# Antibody Fv designs against a bacterial ATP-binding protein

Target, a bacterial ATP-binding protein: MQQGESLTLEFKSDAKCLPDCDLIAAVVSLANTNGGSLILGVEGSGEVTGLHRKHQSMQGLSAFIANKTTPPVFVEVIGHQLDDCTIAQIIVQKSRQLISTSEDLLQHRRFVVA

Starting Fv, with heavy chain (HC) and light chain (LC) each numbered sequentially: VH: EVHLVESGGGLVQPGRSLRLSCAASGFLALIGSMHWVRQAPGKGLEWVSDINQDGSRTGYADSVKGRFTVSRDNAKNSLYLQMNSLRGEDTAIYYCAKGYIFRGGGRTKRFSVWGQGTTVTVSS VL: DIQMTQSPILLSASVGDRVTITCRASQSIGDNLNWYQQRTNGSPRLLIYAASSLRSGVPSRFSGSGSGTDFTLTINSLQPDDEADYYCQQIDSSNRATFGAGTRLEIK

Co-folded model of the target and the binder:
Amino acid sequence: MQQGESLTLEFKSDAKCLPDCDLIAAVVSLANTNGGSLILGVEGSGEVTGLHRKHQSMQGLSAFIANKTTPPVFVEVIGHQLDDCTIAQIIVQKSRQLISTSEDLLQHRRFVVA
Amino acid sequence: EVHLVESGGGLVQPGRSLRLSCAASGFLALIGSMHWVRQAPGKGLEWVSDINQDGSRTGYADSVKGRFTVSRDNAKNSLYLQMNSLRGEDTAIYYCAKGYIFRGGGRTKRFSVWGQGTTVTVSS
Amino acid sequence: DIQMTQSPILLSASVGDRVTITCRASQSIGDNLNWYQQRTNGSPRLLIYAASSLRSGVPSRFSGSGSGTDFTLTINSLQPDDEADYYCQQIDSSNRATFGAGTRLEIK
């Protein structure tokens, strides 16, 4: 069995400190489709730009994501060192339930599931 | 960690073809470019070919252009070099190398990881 | 095409010596210059990137300098394990790489 069955990779720049709402939206998108990995610190072109200084610690990121998603999405977060750059891999499993952001619950009605 | 393992080398007659493979390990190998570099016996390093992350752009040294074709299969995390119309001067150890392009803050391109090489001998 | 001219071709020195290897580009390449080490029967290994940035895990006795067209690799206090071939390299905007012809460092 090939190890690459779920090779969906989504790249997000963190050069300008990716906003939390964009991070959560990307996680939700992966969870609601086929799952995969969200890669922070790599441009869409494949250029490595690394994590922003404010994001160098990945401690608590999984808990943050779970708190901001409904139902909670539990991810694995792995830091990778490429020479003098750090990038983050956020592993997102496909959800059996439709995931929304917790902010959607506070401000607007939930996304209607048919 | 990225690890690269080349295979497919051997003894082959001039005019024939050979296909080299480079098996990469780890998802980090999917990021950035892959390269082929060769070294003839007793000689220096010679860049041969490159392919970008999604395979949409390839490059070749003038000495191999039109005869060699580089490709990658990201589902298998593998790089290939199809070598046609082989000549004696193609005799070399062929290395697979992982390139990253770093941007911002004076960063440069470089070949960060190399395989152990596979030997191609083109002889009558 | 950018040519990389490396000198000397052969360098013989003793443990503890300071040695310098030079590399000249045929046109300005800024600081886009890498140095690689290749021991006998080994694969190349990146030592220095961006002309002067020491790769993690490389001993501090290795240093690089230069910009534009003229670059040097300096090894302070040679060790026996430094016996190797050394190559400079540039990679252009089209990902074409050019290596110097190499310098063989022999430890006497």

All structures and binding outcomes described here are computed predictions, and none has been measured.

## Design 1

Swapping HC Phe27 to Met and LC Arg55 to Leu is predicted to be harmless but brings no gain, so the starting Fv remains the parent sequence. In CDR-H1, Phe27 lies against target Ile39, His80 and Gln89, whereas Met reaches target Leu9. LC Leu55 still touches target Asp83 but cannot form arginine's salt bridge. Target Glu47 also loses its contact with HC Ile101 and its salt bridge to HC Arg103. The contacts do not explain why these losses are tolerated.

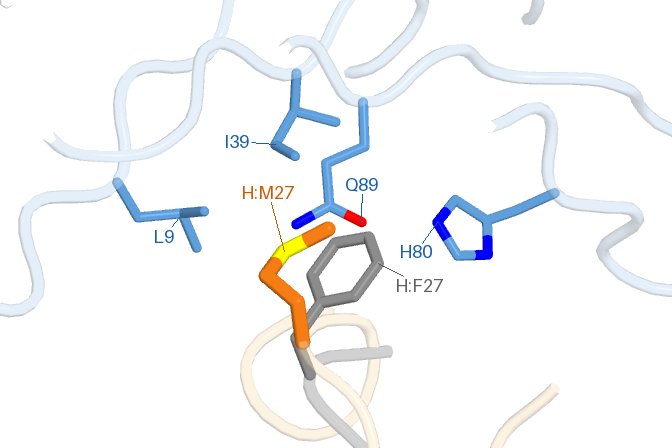
HC Phe27 to Met, with the old side chain in gray, the new one in orange, and target Leu9, Ile39, His80 and Gln89 in blue. The close-ups each come from a single predicted structure, whose polar contacts are dashed; only those that persist from model to model count as bonds in the text.

## Design 2

HC Tyr100 to Thr, Ile101 to Phe and Ser112 to Lys, all in CDR-H3, are together expected to reduce affinity. Thr100 loses tyrosine's contact with target Leu82. Phe101 still meets target Glu47 but lacks the backbone hydrogen bond to target Val48. Lys112 replaces a hydrogen bond to target Asp83 with a salt bridge.

The Fv also shifts, separating HC Leu28 from target His80 and HC Leu30 from target Leu9, and breaking the salt bridge from HC Arg103 to Glu47. The new charge pair apparently cannot offset the poorer fit, and the swaps are dropped.

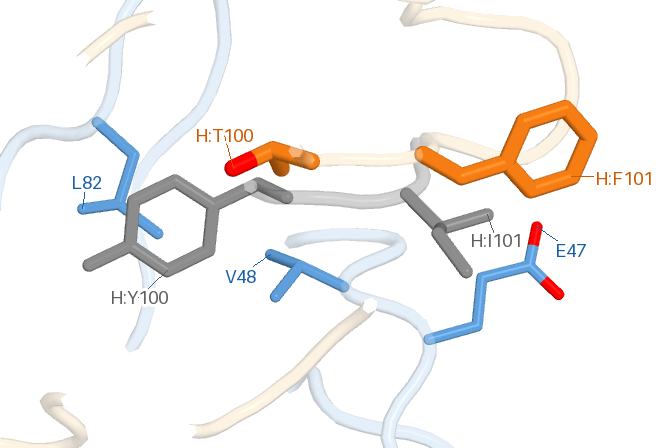
HC Ile101 to Phe and Tyr100 to Thr, with target Glu47, Val48 and Leu82.

## Design 3

With HC Leu28 to Val, Ala29 to Phe and Arg107 to Ile, the Fv is predicted to bind more tightly and becomes the parent sequence. The shorter Val28 keeps leucine's contacts with target His80 and Leu82, while position 29 has no lasting contact before or after. Ile107 grazes target Glu47, where arginine had no stable partner, and HC Arg103 gains a salt bridge to target Glu43. That bridge may contribute, but no single swap can be credited.

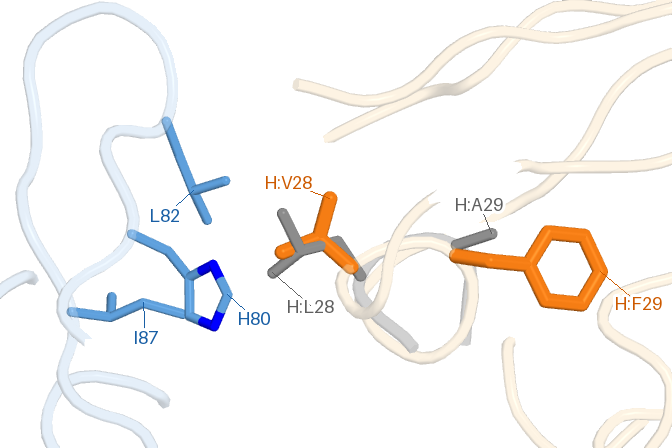
HC Leu28 to Val and Ala29 to Phe, with target His80, Leu82 and Ile87.

## Design 4

The combination of HC Phe27 to Trp, HC Arg103 to Gln and LC Tyr49 to Phe is predicted to be very harmful and is not kept. The variant cannot be placed reliably, so only the old contacts offer clues. Tryptophan may crowd the space Phe27 fills beside target Leu9, Ile39, His80 and Gln89. Glutamine lacks the charge that pairs Arg103 with target Glu43 and Glu47, and phenylalanine lacks the hydroxyl that bonds LC Tyr49 to target Asp84.

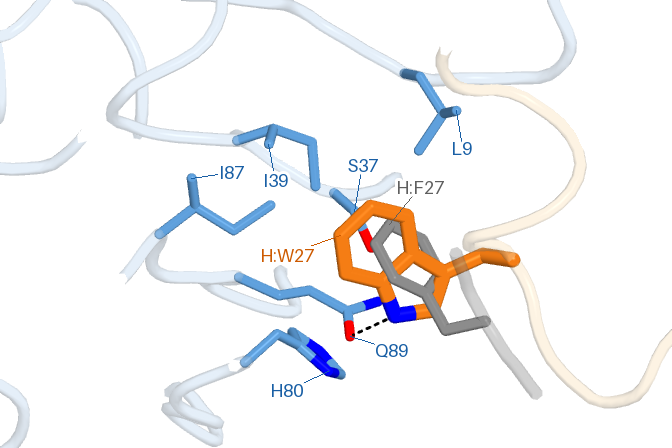
HC Phe27 to Trp, with target Leu9, Ile39, His80 and Gln89.

## Design 5

Changing HC Val28 to Leu and Phe102 to Lys is expected to hurt badly, and the parent sequence stands. No dependable binding geometry emerges. Phe102 ordinarily sits among target Val48, Leu82, Asp83 and Cys85, a largely hydrophobic patch where a charge would be costly to bury. Since the starting Fv accommodates Leu28, lysine is the likelier cause.

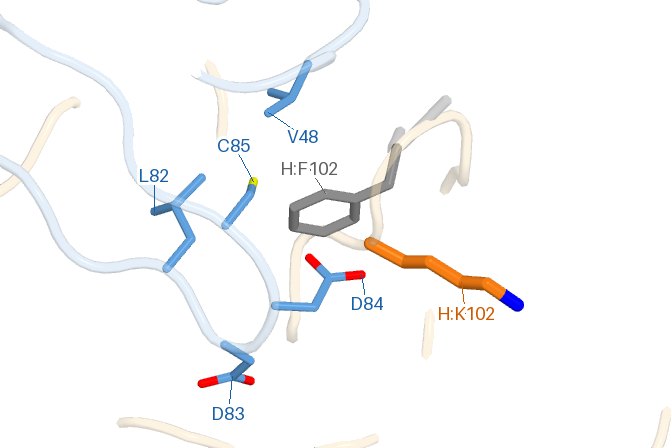
HC Phe102 to Lys, with target Val48, Leu82, Asp83, Asp84 and Cys85.

## Design 6

An Fv carrying HC Leu30 to Ala, Arg103 to Ile and Ser112 to Gln is predicted to bind far more weakly and is set aside. Its position on the target is uncertain. Alanine may be too short to reach target Leu9 as Leu30 does, and isoleucine cannot reproduce the salt bridges to target Glu43 and Glu47. Glutamine may be too long to copy serine's hydrogen bond to target Asp83. These effects cannot be separated.

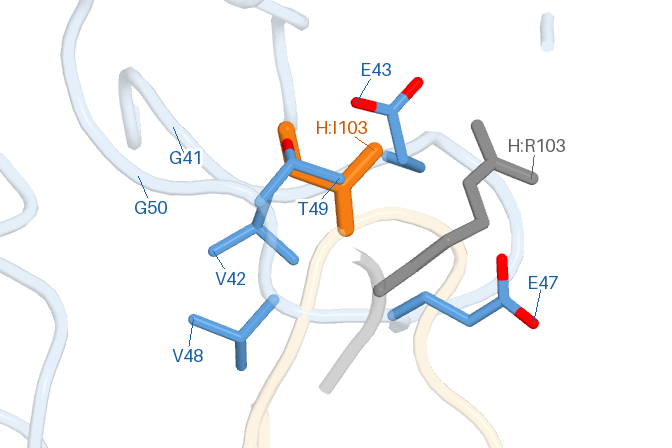
HC Arg103 to Ile, overlaid on the parent's pose, with target Glu43, Glu47, Val48 and Thr49.

## Design 7

Together, HC Leu30 to Tyr, HC Ser112 to Pro and LC Tyr49 to Ser are expected to reduce affinity sharply, so none is carried forward. The modelled complex is too uncertain to interpret. In the parent sequence, Leu30 touches target Leu9, while Ser112 and Tyr49 hydrogen-bond to target Asp83 and Asp84, respectively. Proline removes a hydroxyl and constrains the backbone, and serine has much less reach than tyrosine, so the hold on this acidic loop may suffer.

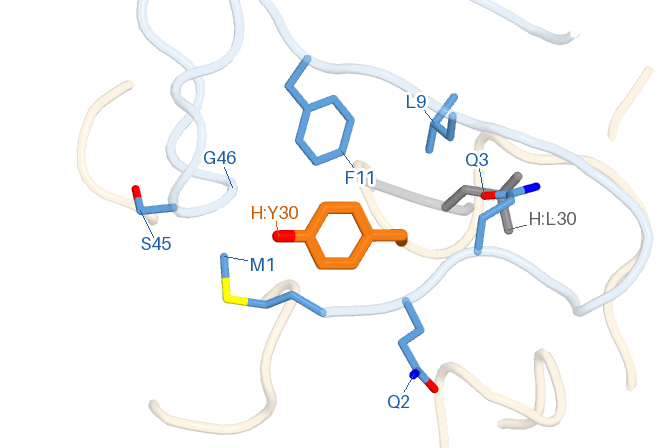
HC Leu30 to Tyr, with target Leu9, Phe11, Ser45 and Gly46.

## Design 8

Swapping HC Phe27 to Tyr, Leu30 to Ile and Ile31 to Phe is predicted to be strongly harmful, leaving the parent sequence unchanged. There is no trustworthy placement from which to read new contacts. Ile31 normally rests against target Phe11 and Val42, where a ring may be too bulky. Tyr27 would bring a hydroxyl to the patch around target Ile39, and the different branching of Ile30 could alter the fit against target Leu9.

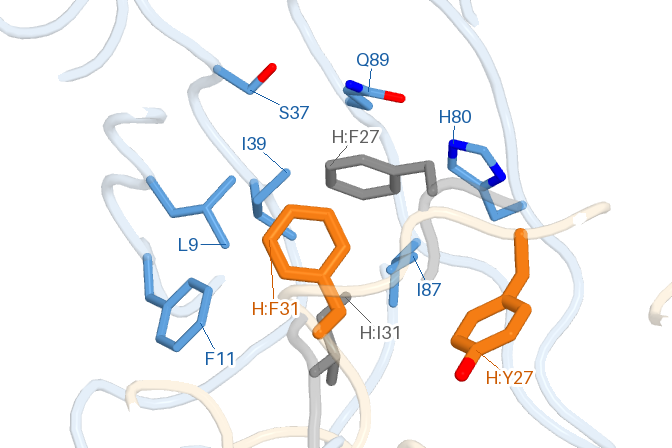
HC Ile31 to Phe and Phe27 to Tyr, overlaid on the parent's pose, with target Leu9, Phe11, Ile39 and His80.

## Design 9

HC Phe27 to Leu, Val28 to Leu and Leu30 to Tyr are jointly expected to enhance affinity, and all enter the parent sequence. Each keeps its predecessor's target partners: Leu9, Ile39, His80 and Gln89 for position 27, His80 and Leu82 for position 28, and Leu9 for position 30. The contacts therefore leave the gain unexplained. The result does suggest that position 27 needs no ring, and that Leu28 and Tyr30 are not the main problems in designs 5 and 7.

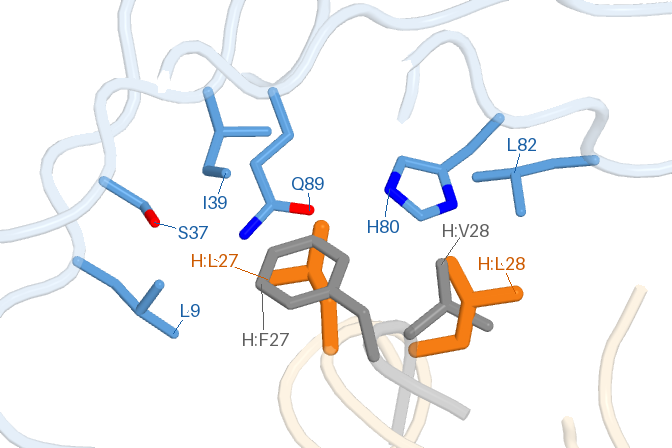
HC Phe27 to Leu and Val28 to Leu, with target Leu9, Ile39, His80, Leu82 and Gln89.

## Design 10

With HC Ile101 to Val, HC Phe102 to Leu and LC Leu54 to Pro, the Fv is predicted to bind much more weakly and is discarded. Val101 preserves isoleucine's contacts. Leu102 keeps target Val48 and Cys85 but no longer reaches Leu82 or Asp83, and LC Pro54 loses a faint contact with target Asp84.

Despite some new packing elsewhere, HC Leu28 leaves target His80, and HC Arg103 loses both its salt bridge to target Glu43 and its backbone hydrogen bond to Val48. The Phe102 ring may be needed to seat the loop, though the proline could also contribute.

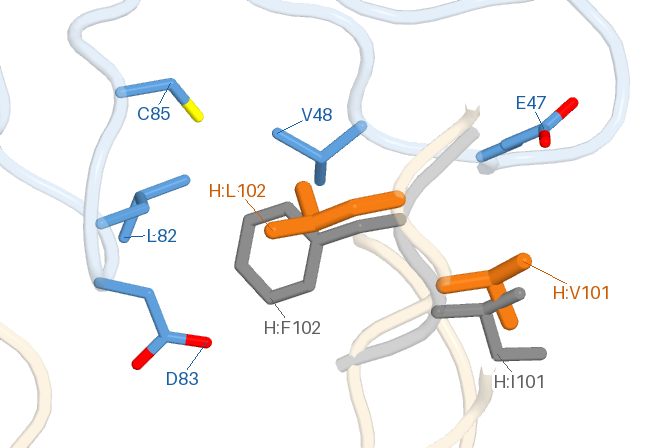
HC Phe102 to Leu and Ile101 to Val, with target Glu47, Val48, Leu82, Asp83 and Cys85.

## Design 11

The swaps HC Arg103 to Pro, HC Ile107 to Lys and LC Ser56 to Leu are expected to hurt severely and are not retained. Pro103 touches target Thr49, but has neither the charge to pair with target Glu43 and Glu47 nor a backbone NH, and the hydrogen bond to target Val48 disappears. Lys107 loses a slight contact with Glu47, and HC Phe102 comes off target Leu82. LC Leu56 gains packing and a backbone hydrogen bond at target Asp84, apparently too little to compensate.

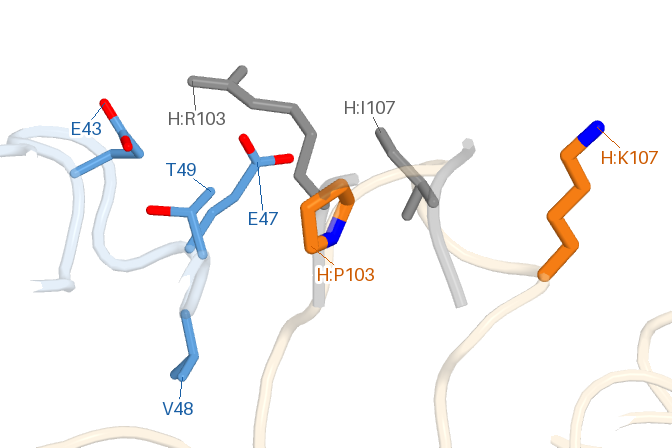
HC Arg103 to Pro and Ile107 to Lys, with target Glu43, Glu47, Val48 and Thr49.

## Design 12

Changing HC Leu28 to Val, Ile101 to Val and Gly104 to Arg is predicted to be helpful, giving a new parent sequence. Where Gly104 has no lasting contact, arginine forms a salt bridge to target Asp84 and lies against target Cys85. Val101 keeps the contact with target Glu47 and the backbone bond to target Val48, while Val28 leaves target His80 and only brushes Leu82. Arg104 is a plausible source of the gain, although it is not tested alone.

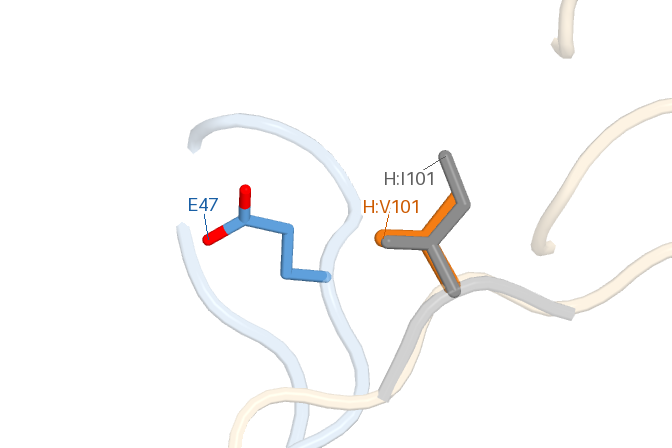
HC Ile101 to Val, with target Glu47.

## Design 13

HC Tyr30 to Leu with Gly99 to Leu is expected to help, and both swaps join the parent sequence. Leu30 meets target Leu9 as tyrosine does, and position 99 makes no persistent target contact in either form. HC Val28 gains a contact with target Ile39. Replacing a flexible glycine might steady CDR-H3, or CDR-H1 might settle more closely, but the contacts cannot decide between these explanations.

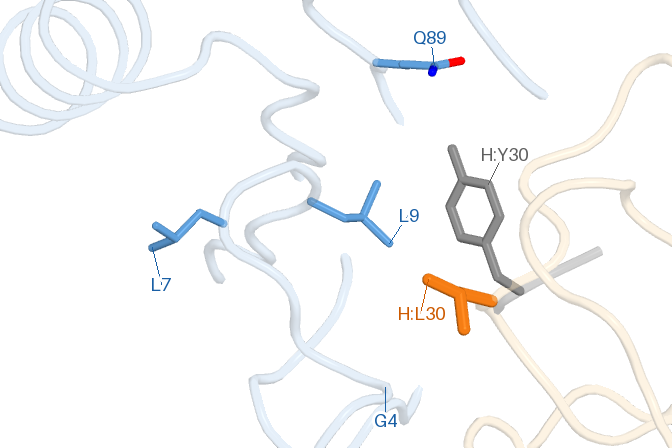
HC Tyr30 to Leu, with target Gly4, Leu7, Leu9 and Gln89.

## Design 14

Pairing HC Arg103 to Ser with LC Tyr49 to Arg is predicted to be harmful, so the parent sequence is kept. Ser103 retains the backbone bond to target Val48 and still touches target Glu47, but the salt bridge is gone. LC Arg49 replaces a hydrogen bond to target Asp84 with a salt bridge. HC Leu27 and Arg104 pick up target Gln89 and Thr49, respectively, while HC Val28 and Ile31 lose target Ile39 and Val42. The surviving backbone bond may explain why the predicted loss is smaller than in design 11.

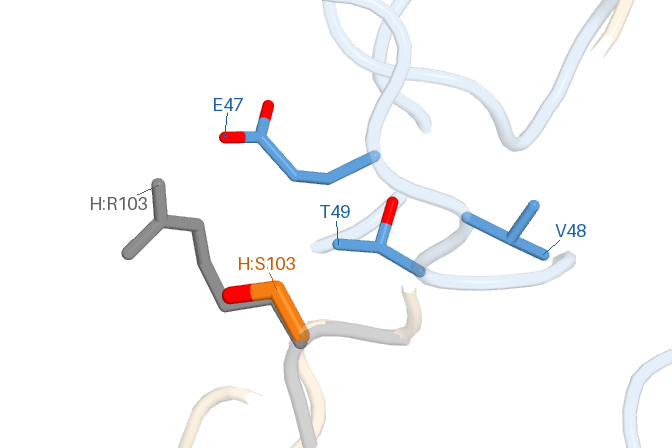
HC Arg103 to Ser, with target Glu47, Val48 and Thr49.

## Final sequence

Design 13 is the best overall and is predicted to bind far more tightly than the starting Fv. It carries HC Phe27 to Leu, Leu28 to Val, Ala29 to Phe, Gly99 to Leu, Ile101 to Val, Gly104 to Arg and Arg107 to Ile, with the LC unchanged.

Sequence: VH: EVHLVESGGGLVQPGRSLRLSCAASGLVFLIGSMHWVRQAPGKGLEWVSDINQDGSRTGYADSVKGRFTVSRDNAKNSLYLQMNSLRGEDTAIYYCAKLYVFRRGGITKRFSVWGQGTTVTVSS VL: DIQMTQSPILLSASVGDRVTITCRASQSIGDNLNWYQQRTNGSPRLLIYAASSLRSGVPSRFSGSGSGTDFTLTINSLQPDDEADYYCQQIDSSNRATFGAGTRLEIK

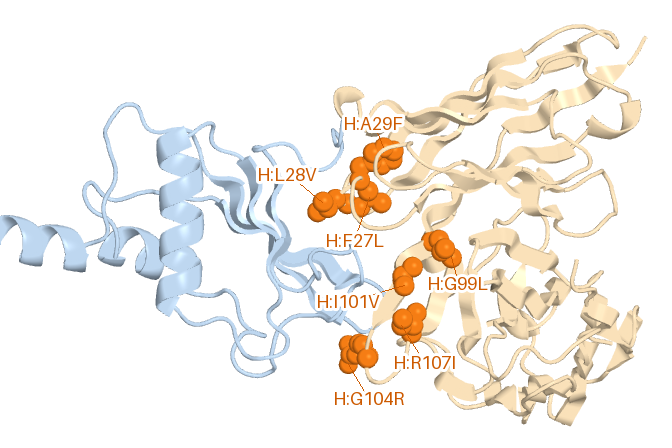
The final complex, with the target in pale blue, the Fv in pale orange, and side chains that differ from the start as orange spheres.

## What this target wants from a binder

The predictions favor a hydrophobic CDR-H1 against the target strands bearing Leu9, Phe11, Ile39 and His80. Val or Leu suits HC 28, Leu or Tyr suits HC 30, and Ile suits HC 31. Leu is accepted at HC 27, though it has no steady contact in the final complex.

In CDR-H3, they favor Tyr100 against target Leu82 and Phe102 spanning target Val48, Leu82 and Cys85. Val or Ile at HC 101 and Arg at HC 103 make backbone hydrogen bonds to target Val48, and the arginine also pairs with target Glu47. Around target Asp83 and Asp84, positive charges and hydroxyl groups fit the models: HC Arg104, Arg110 and Ser112, and LC Tyr49 and Arg55, although the last appears replaceable.

The predictions disfavor losing the Val48 backbone bonds, replacing HC Phe102, Arg103 or Ser112 or LC Tyr49, and enlarging HC 27 beyond Phe or HC 31 beyond Ile. Because every design combines swaps, each of these preferences is an inference.